# Designing a minibinder against a molybdopterin synthase sulfur carrier subunit

The target was a bacterial molybdopterin synthase sulfur carrier subunit.

Target sequence: MVKVKIPHFLRSKGEQEIELEATDIRELIEKLEERIHGVKSIIYDEKGDLNPFINIFVNDEDIRFLEGLDTKLKDGDKILIMPAIAGGDEN

Starting minibinder: NPPLSKEEIEEIKRRKREYMEKAKIIGDKDLLIFLEGMLNSGIITRSMIDILDFVSNYLKEELKEMAQ

Predicted complex (target, then binder):
């Protein structure tokens, strides 16, 4: 089980910390979609890559500095999904 | 994906501005950061329609609760 913390606008009703079983970030997002209809449209861009306006952290490390969407997860991992602040340095 | 029409582009821009204003009223800082990023990028894509639909549903629920 991993714990996923999400911003309020992704889930206006219900818990903003969700427990899920997932072995990588792609599976995590599939499980999130089961709970939050339409969340994949927020997290993914048209190419299927991570939306540049969304950051995902695993244990405080940005997945862009790990294996991206293929980053492996283990029990007890803490995932944070949040908007990207000032998104200026990548492009 | 088919290219966006002029009408679709203007509607996306209008919805972004409208939802920015509503996010300010609600006080949702995370949503403001997200929408500002999209506006300031200058990028307008068809996937933004789905994003705006999602945000519209969220805003509708929040404003309804504020009105009690």
């Amino acid at each position: 089980m991993v714990k996923v913390k999400i911003p309020h606008f992704l889930r206006s009703k219900g818990e903003q910390e969700i427990e899920l079983e997932a072995t990588d970030i792609r599976e995590l997002i599939e499980k999130l979609e089961e709970r939050i209809h339409g969340v994949k449209s927020i997290i993914y861009d048209e190419k299927g890559d991570l939306n540049p306006f969304i950051n995902i952290f695993v244990n405080d490390e940005d997945i862009r500095f790990l294996e991206g969407l293929d980053t492996k997860l283990k029990d007890g991992d803490k995932i944070l999904i949040m908007p990207a602040i000032a998104g200026g340095d990548e492009n | 994906n088919p290219p966006l029409s002029k009408e679709e582009i203007e509607e996306i821009k209008r919805r972004k501005r409208e939802y920015m204003e509503k996010a300010k009223i609600i006080g949702d800082k995370d949503l403001l950061i997200f929408l500002e990023g999209m506006l300031n990028s200058g990028i307008i894509t068809r996937s933004m329609i789905d994003i705006l639909d999602f945000v519209s549903n969220y805003l509708k629920e929040e404003l309804k609760e504020m009105a009690q």

All structures and binding outcomes here were computed, and none was measured.

Trial 1. The binder received Asn1Ser/Gly37Pro/Lys60Pro. Asn1 had grazed target Glu46, Gly37 had grazed target Phe53, and Lys60 had no lasting contact. The variant was predicted to hold the target far less firmly than its parent, the starting design. It could not be placed reliably on the target. Proline cannot donate a backbone hydrogen bond, so the new prolines may have disrupted the binder's second and third helices.

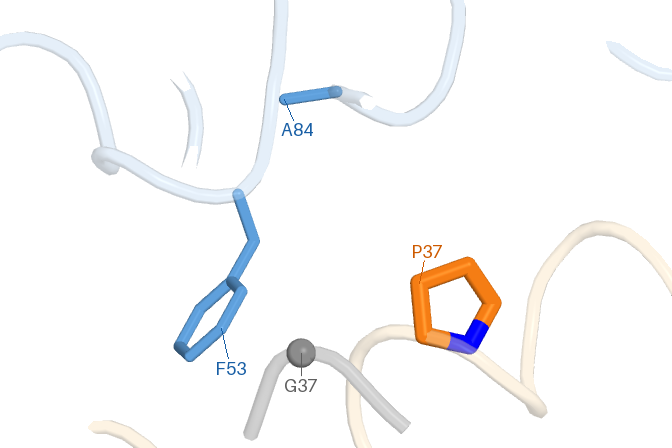
Gly37Pro beside target Phe53 and Ala84, with the old side chain gray, the new one orange and target residues blue. Each close-up shows one of several predicted models, with close polar atoms joined by dashes; the text counts only contacts that most of the models share.

Trial 2. Ile51Asn altered a third-helix residue that rested against target Ile42. Predicted binding deteriorated sharply, and no dependable arrangement of the complex emerged. A polar amide was probably a poor partner for the target's hydrocarbon side chain.

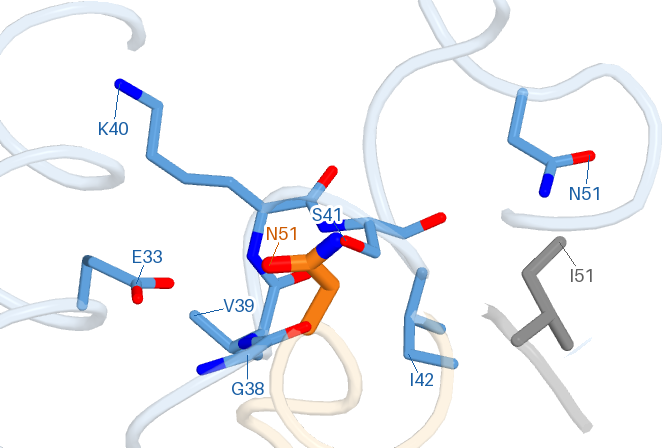
Ile51Asn laid onto the parent's pose, near target Val39, Ser41 and Ile42.

Trial 3. Arg46Val/Tyr58Phe/Glu62Asp also fell in the third helix. Arg46 had made a backbone hydrogen bond with target Glu46, Tyr58 had lain against target His8, Phe9 and Ser12, and Glu62 had hydrogen-bonded to that histidine. The modelled hold loosened, and the binder's placement became uncertain. The missing hydroxyl or the shorter acid might have weakened polar contacts, but neither was tested alone.

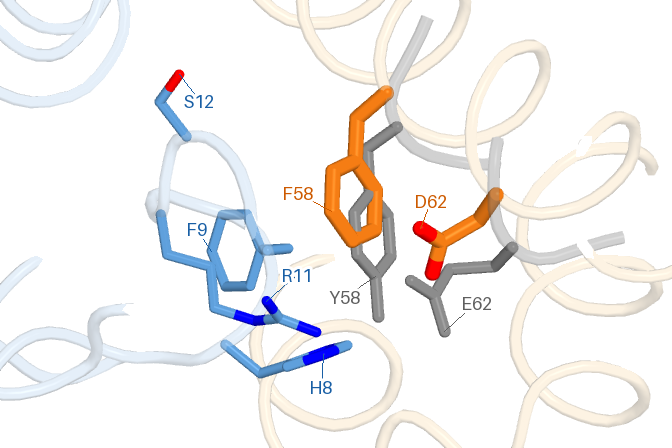
Tyr58Phe/Glu62Asp with target His8, Phe9, Arg11 and Ser12.

Trial 4. Asp30Leu/Leu31Ile/Gly37Asn changed the second helix. Asp30 had sat against target Pro7, Phe9 and Pro83, Leu31 against Phe9, and Gly37 lightly against Phe53. This variant was predicted to bind worse. Leu30 touched only target His8, Ile31 met His8 and Phe9, and Asn37 reached Ile85 and hydrogen-bonded to the Ala84 backbone. Other contacts also appeared, but binder Ile33 left target Pro83 and binder Phe34 left target Ile42. The gains apparently failed to offset the lost hydrophobic packing.

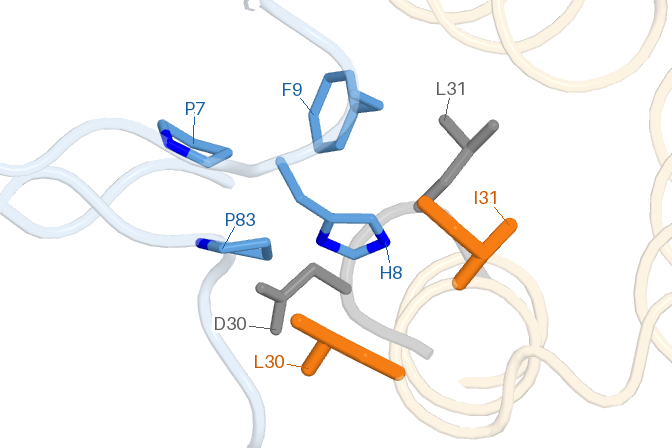
Asp30Leu/Leu31Ile with target Pro7, His8, Phe9 and Pro83.

Trial 5. The binder was altered by Glu61Asp, which shortened an acid that formed a salt bridge with target Lys13. Its predicted grip stayed about the same. Asp61 only brushed target Ser12 and Lys13, suggesting that the bridge had contributed little. The parent was retained.

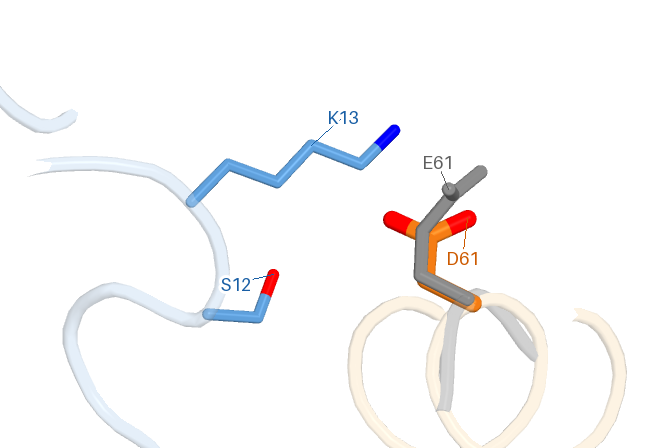
Glu61Asp beside target Ser12 and Lys13.

Trial 6. Asn1Ser alone replaced the binder's first residue, a loop position that skimmed target Glu46. The binder was predicted to hold the target more firmly, and it became the new parent. Ser1 made no persistent contact, so the interface did not explain the gain. The result did point toward the prolines as the cause in trial 1.

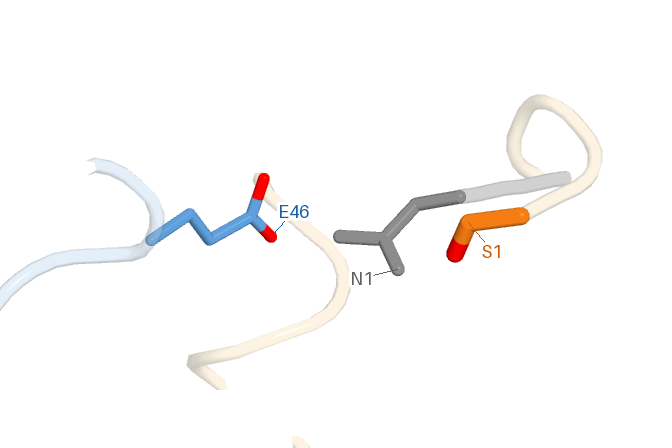
Asn1Ser with target Glu46.

Trial 7. The changes were Leu31Ile/Phe54Tyr/Glu62Gln. Leu31 had touched target Phe9, Phe54 had nestled among target Leu10, Ile36, Gly38 and Ile42, and Glu62 now only grazed target His8 and Ser12. Computed binding deteriorated greatly, with no trustworthy pose. Pushing a hydroxyl into the nonpolar pocket around Phe54 was a plausible cause, though the other changes could have contributed.

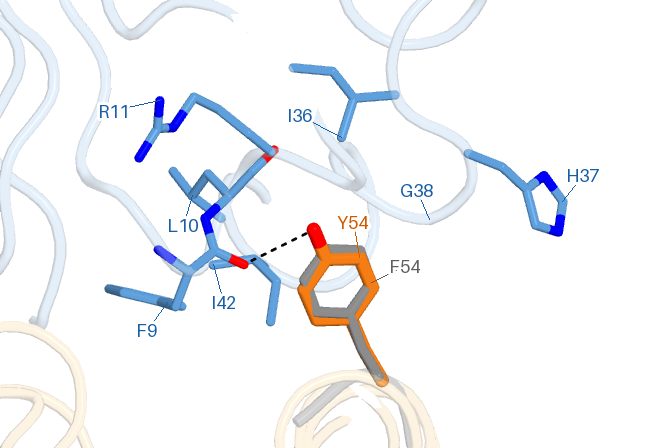
Phe54Tyr among target Phe9, Leu10, Ile36, Gly38 and Ile42.

Trial 8. Asp30Ser/Leu31Trp/Asp50Asn replaced Asp30, against target Pro7, Phe9 and Pro83; Leu31, against Phe9; and Asp50, which just reached target Ser41. The predicted hold loosened drastically, and the model could not settle on a complex. A small serine and a bulky tryptophan may together have spoiled the fit around target Phe9.

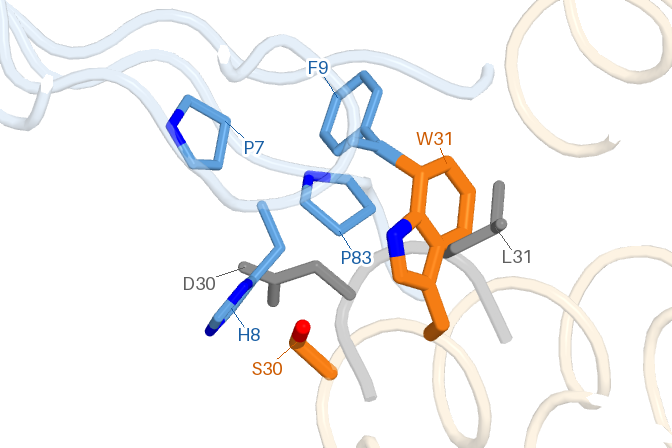
Asp30Ser/Leu31Trp near target Pro7, His8, Phe9 and Pro83.

Trial 9. Asp30Tyr/Tyr58Phe/Glu62Ala changed residues flanking target Phe9. Asp30 had also touched target Pro7 and Pro83, while Tyr58 and, faintly, Glu62 had met target His8 and Ser12. The result was worse predicted binding. Tyr30 kept the aspartate's partners and added target Met82, and binder Asp28 hydrogen-bonded to His8. However, Phe58 lost Ser12 and Ala62 had no stable contact. As in trial 3, trimming these polar side chains may have been costly.

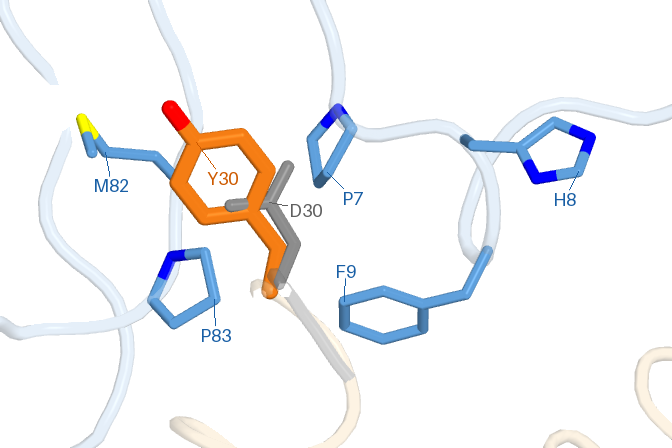
Asp30Tyr with target Pro7, Phe9, Met82 and Pro83.

Trial 10. Ile43Val/Asp53Asn/Val55Ile altered one loop residue and two third-helix residues of the binder, none in steady contact with the target. The predicted grip tightened, and all three changes were carried forward. The new side chains made no lasting target contact either. Any benefit may have been indirect, through the binder's own packing or charge.

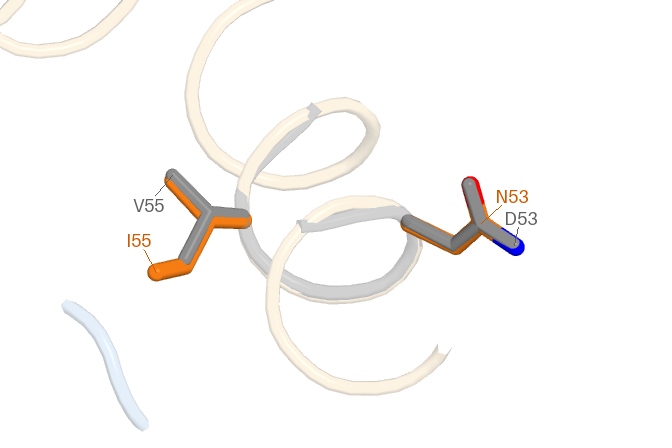
Val55Ile/Asp53Asn, with no target residue close enough to be drawn.

Trial 11. The binder received Met38Val/Asp50Ser/Ile51Met. Met38 had leaned on target Phe53, Asp50 had grazed target Ser41, and Ile51 had rested on target Ile42. The variant was predicted to hold the target more firmly and became the parent. Each new residue kept its predecessor's partner, while binder Phe54 gained target Val39 and binder Ile55 reached target Ile42. Together the changes seemed to seat the third helix more snugly on this hydrophobic patch.

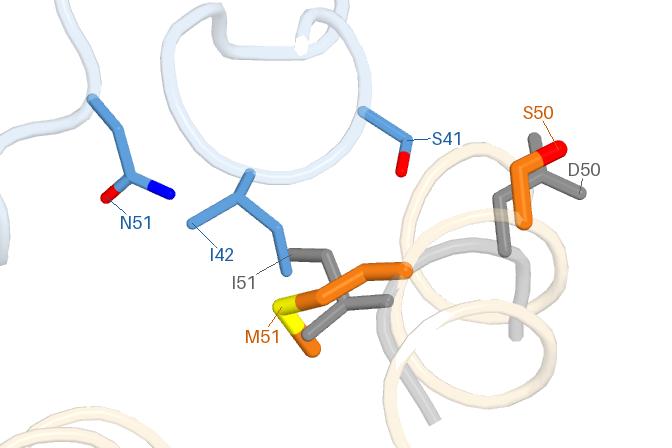
Ile51Met/Asp50Ser beside target Ser41, Ile42 and Asn51.

Trial 12. Phe54His/Tyr58Gln/Glu65Leu changed three contact residues. Phe54 had filled the pocket at target Leu10, Ile36, Gly38, Val39 and Ile42, Tyr58 had covered target His8, Phe9 and Ser12, and Glu65 had formed a salt bridge with target Lys13. Predicted binding deteriorated severely, and no reliable placement was found. As in trial 7, a more polar ring at binder position 54 may have suited the pocket poorly, although an aromatic ring at 58 and a charge at 65 were also lost.

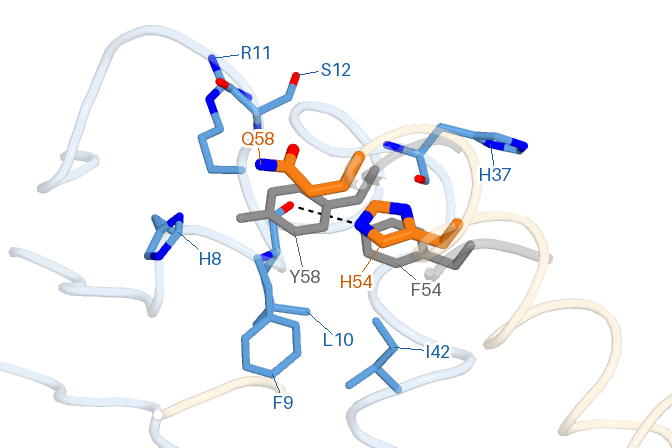
Phe54His/Tyr58Gln near target His8, Phe9, Leu10, Ser12 and Ile42.

Trial 13. Met51Val shortened the binder side chain lying against target Ile42. The computed hold loosened greatly. Val51 still touched Ile42, but binder Ile55 moved from that residue to target Phe9. Taken with trial 2, this suggested that position 51 needed length as well as hydrophobicity, with methionine's flexible chain perhaps letting its neighbors settle.

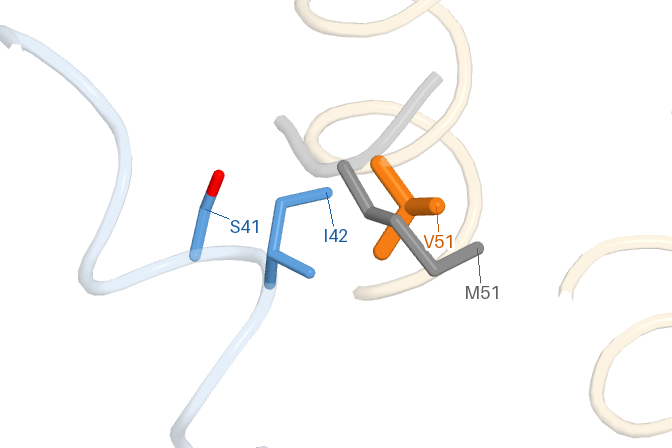
Met51Val beside target Ser41 and Ile42.

Trial 14. Val38Met/Ser50His/Ile55Val replaced binder residues that respectively touched target Phe53, skimmed target Ser41 and pressed against target Ile42. This variant was expected to bind worse. Met38 and His50 kept those partners, and binder Met48 gained target Phe53. Val55, however, lost steady contact, and binder Phe54 lost target Val39. Thinner packing along the third helix was a likely reason.

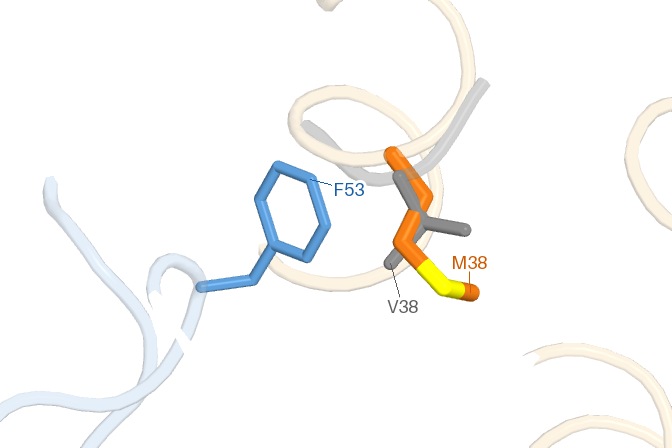
Val38Met against target Phe53.

Trial 15. The binder was altered by Val38Met/Ser50Pro/Met51Ile, at residues that faced target Phe53, Ser41 (lightly) and Ile42. Its predicted grip was greatly loosened. The partners stayed the same, with Pro50 pressing more fully on Ser41. Yet binder Phe54 lost target Val39, binder Ile55 lost target Ile42, and binder Glu62 lost a hydrogen bond to target Ser12. The proline or either reversal could have unseated the third helix.

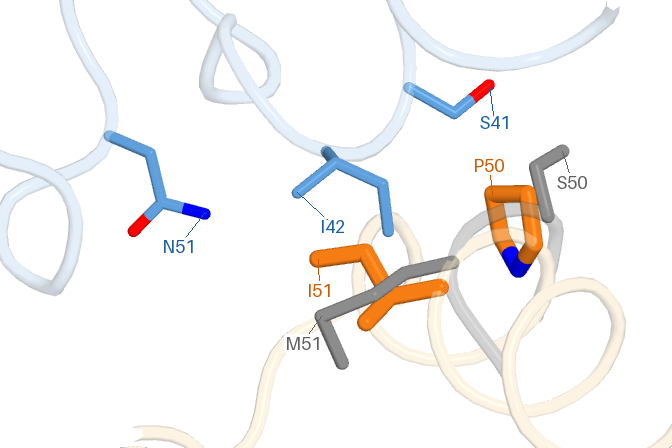
Met51Ile/Ser50Pro near target Ser41, Ile42 and Asn51.

Trial 16. Asp30Ile alone replaced the acid lying against target Pro7, Phe9 and Pro83. The binder was predicted to hold the target far less firmly. Of those partners, Ile30 kept only Pro83, which binder Phe34 now also touched. Farther away, binder Ser47 lost its backbone hydrogen bond with target Glu46, binder Phe54 lost target Val39, and binder Tyr58 lost target Ser12. Despite the nonpolar surroundings, the site appeared to depend on aspartate's particular fit more than on hydrophobicity.

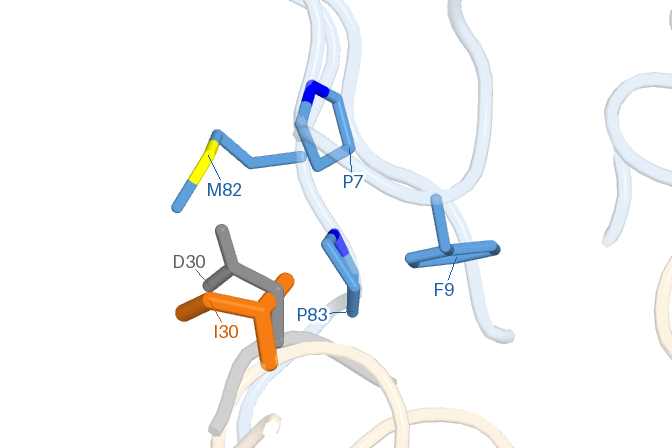
Asp30Ile with target Pro7, Phe9, Met82 and Pro83.

Trial 17. Asp30Lys/Ile33Phe/Ser41Glu enlarged three second-helix residues. Asp30 had touched target Pro7, Phe9 and Pro83, Ile33 had touched Pro83 and Ile85, and binder Ser41 had met Phe53. Predicted binding deteriorated steeply, and the binder shifted on the target. Lys30 merely brushed target His8, Phe33 moved to Asp89, and Glu41 stayed on Phe53. Binder Asp28 gained target His8, while binder Phe34 traded target Ile42, Phe53 and Ile54 for Pro83. The larger side chains probably displaced this aromatic anchor.

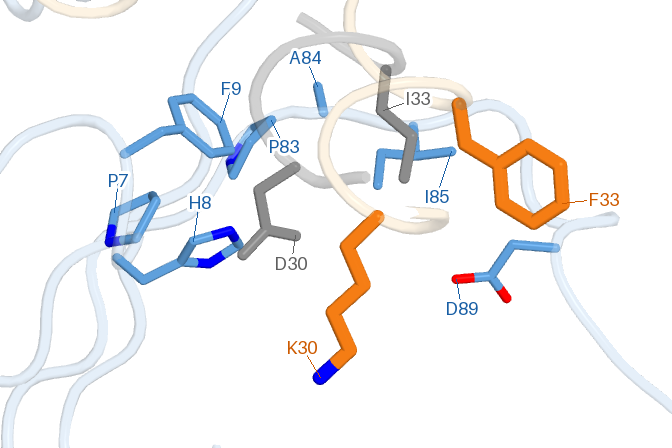
Asp30Lys/Ile33Phe near target Pro7, His8, Phe9, Pro83, Ile85 and Asp89.

The best design came from trial 11 and carried Asn1Ser/Met38Val/Ile43Val/Asp50Ser/Ile51Met/Asp53Asn/Val55Ile. It had a confidently modelled interface and was predicted to bind far better than the starting design.

Final sequence: SPPLSKEEIEEIKRRKREYMEKAKIIGDKDLLIFLEGVLNSGVITRSMISMLNFISNYLKEELKEMAQ

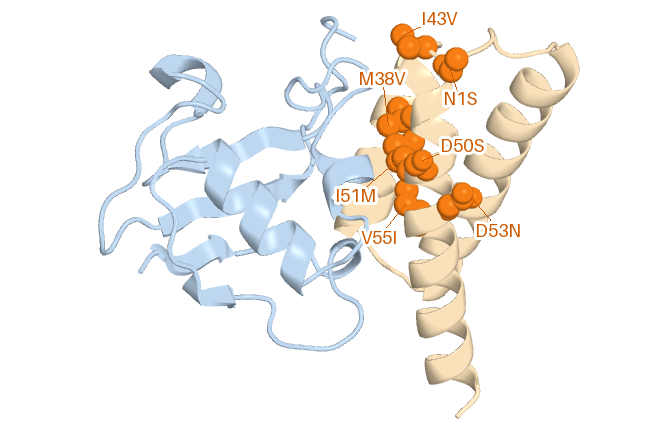
The final complex, with the target pale blue, the binder pale orange and side chains that differ from the start as orange spheres.

The predictions favored two binder helices covering the target's hydrophobic surface. Binder Phe34 lay against target Phe9, Ile42, Phe53 and Ile54, while binder Phe54 filled the nonpolar pocket around target Leu10 and Val39. Beside them, target Ile42 was best served by a long, flexible Met51, accompanied by Ile55. Aliphatic Leu31, Ile33 and Val38 covered target Phe9, Pro83 and Ile85, and Phe53 respectively, although their individual contributions were not isolated.

Around this core, the predictions favored keeping binder Asp30, since every variant that replaced it fared worse. They also favored Tyr58 and Glu62 near target His8 and Ser12, and retained the hydrogen bonds from binder residues 45 to 47 to target Glu46. The salt bridge from binder Glu61 to target Lys13 seemed dispensable. The clearest things to avoid were a polar or short side chain at binder position 51 and isoleucine at 30. On the weaker evidence of combined changes, the predictions also disfavored polar rings at 54, prolines in the contacting helices, and added bulk along the second helix.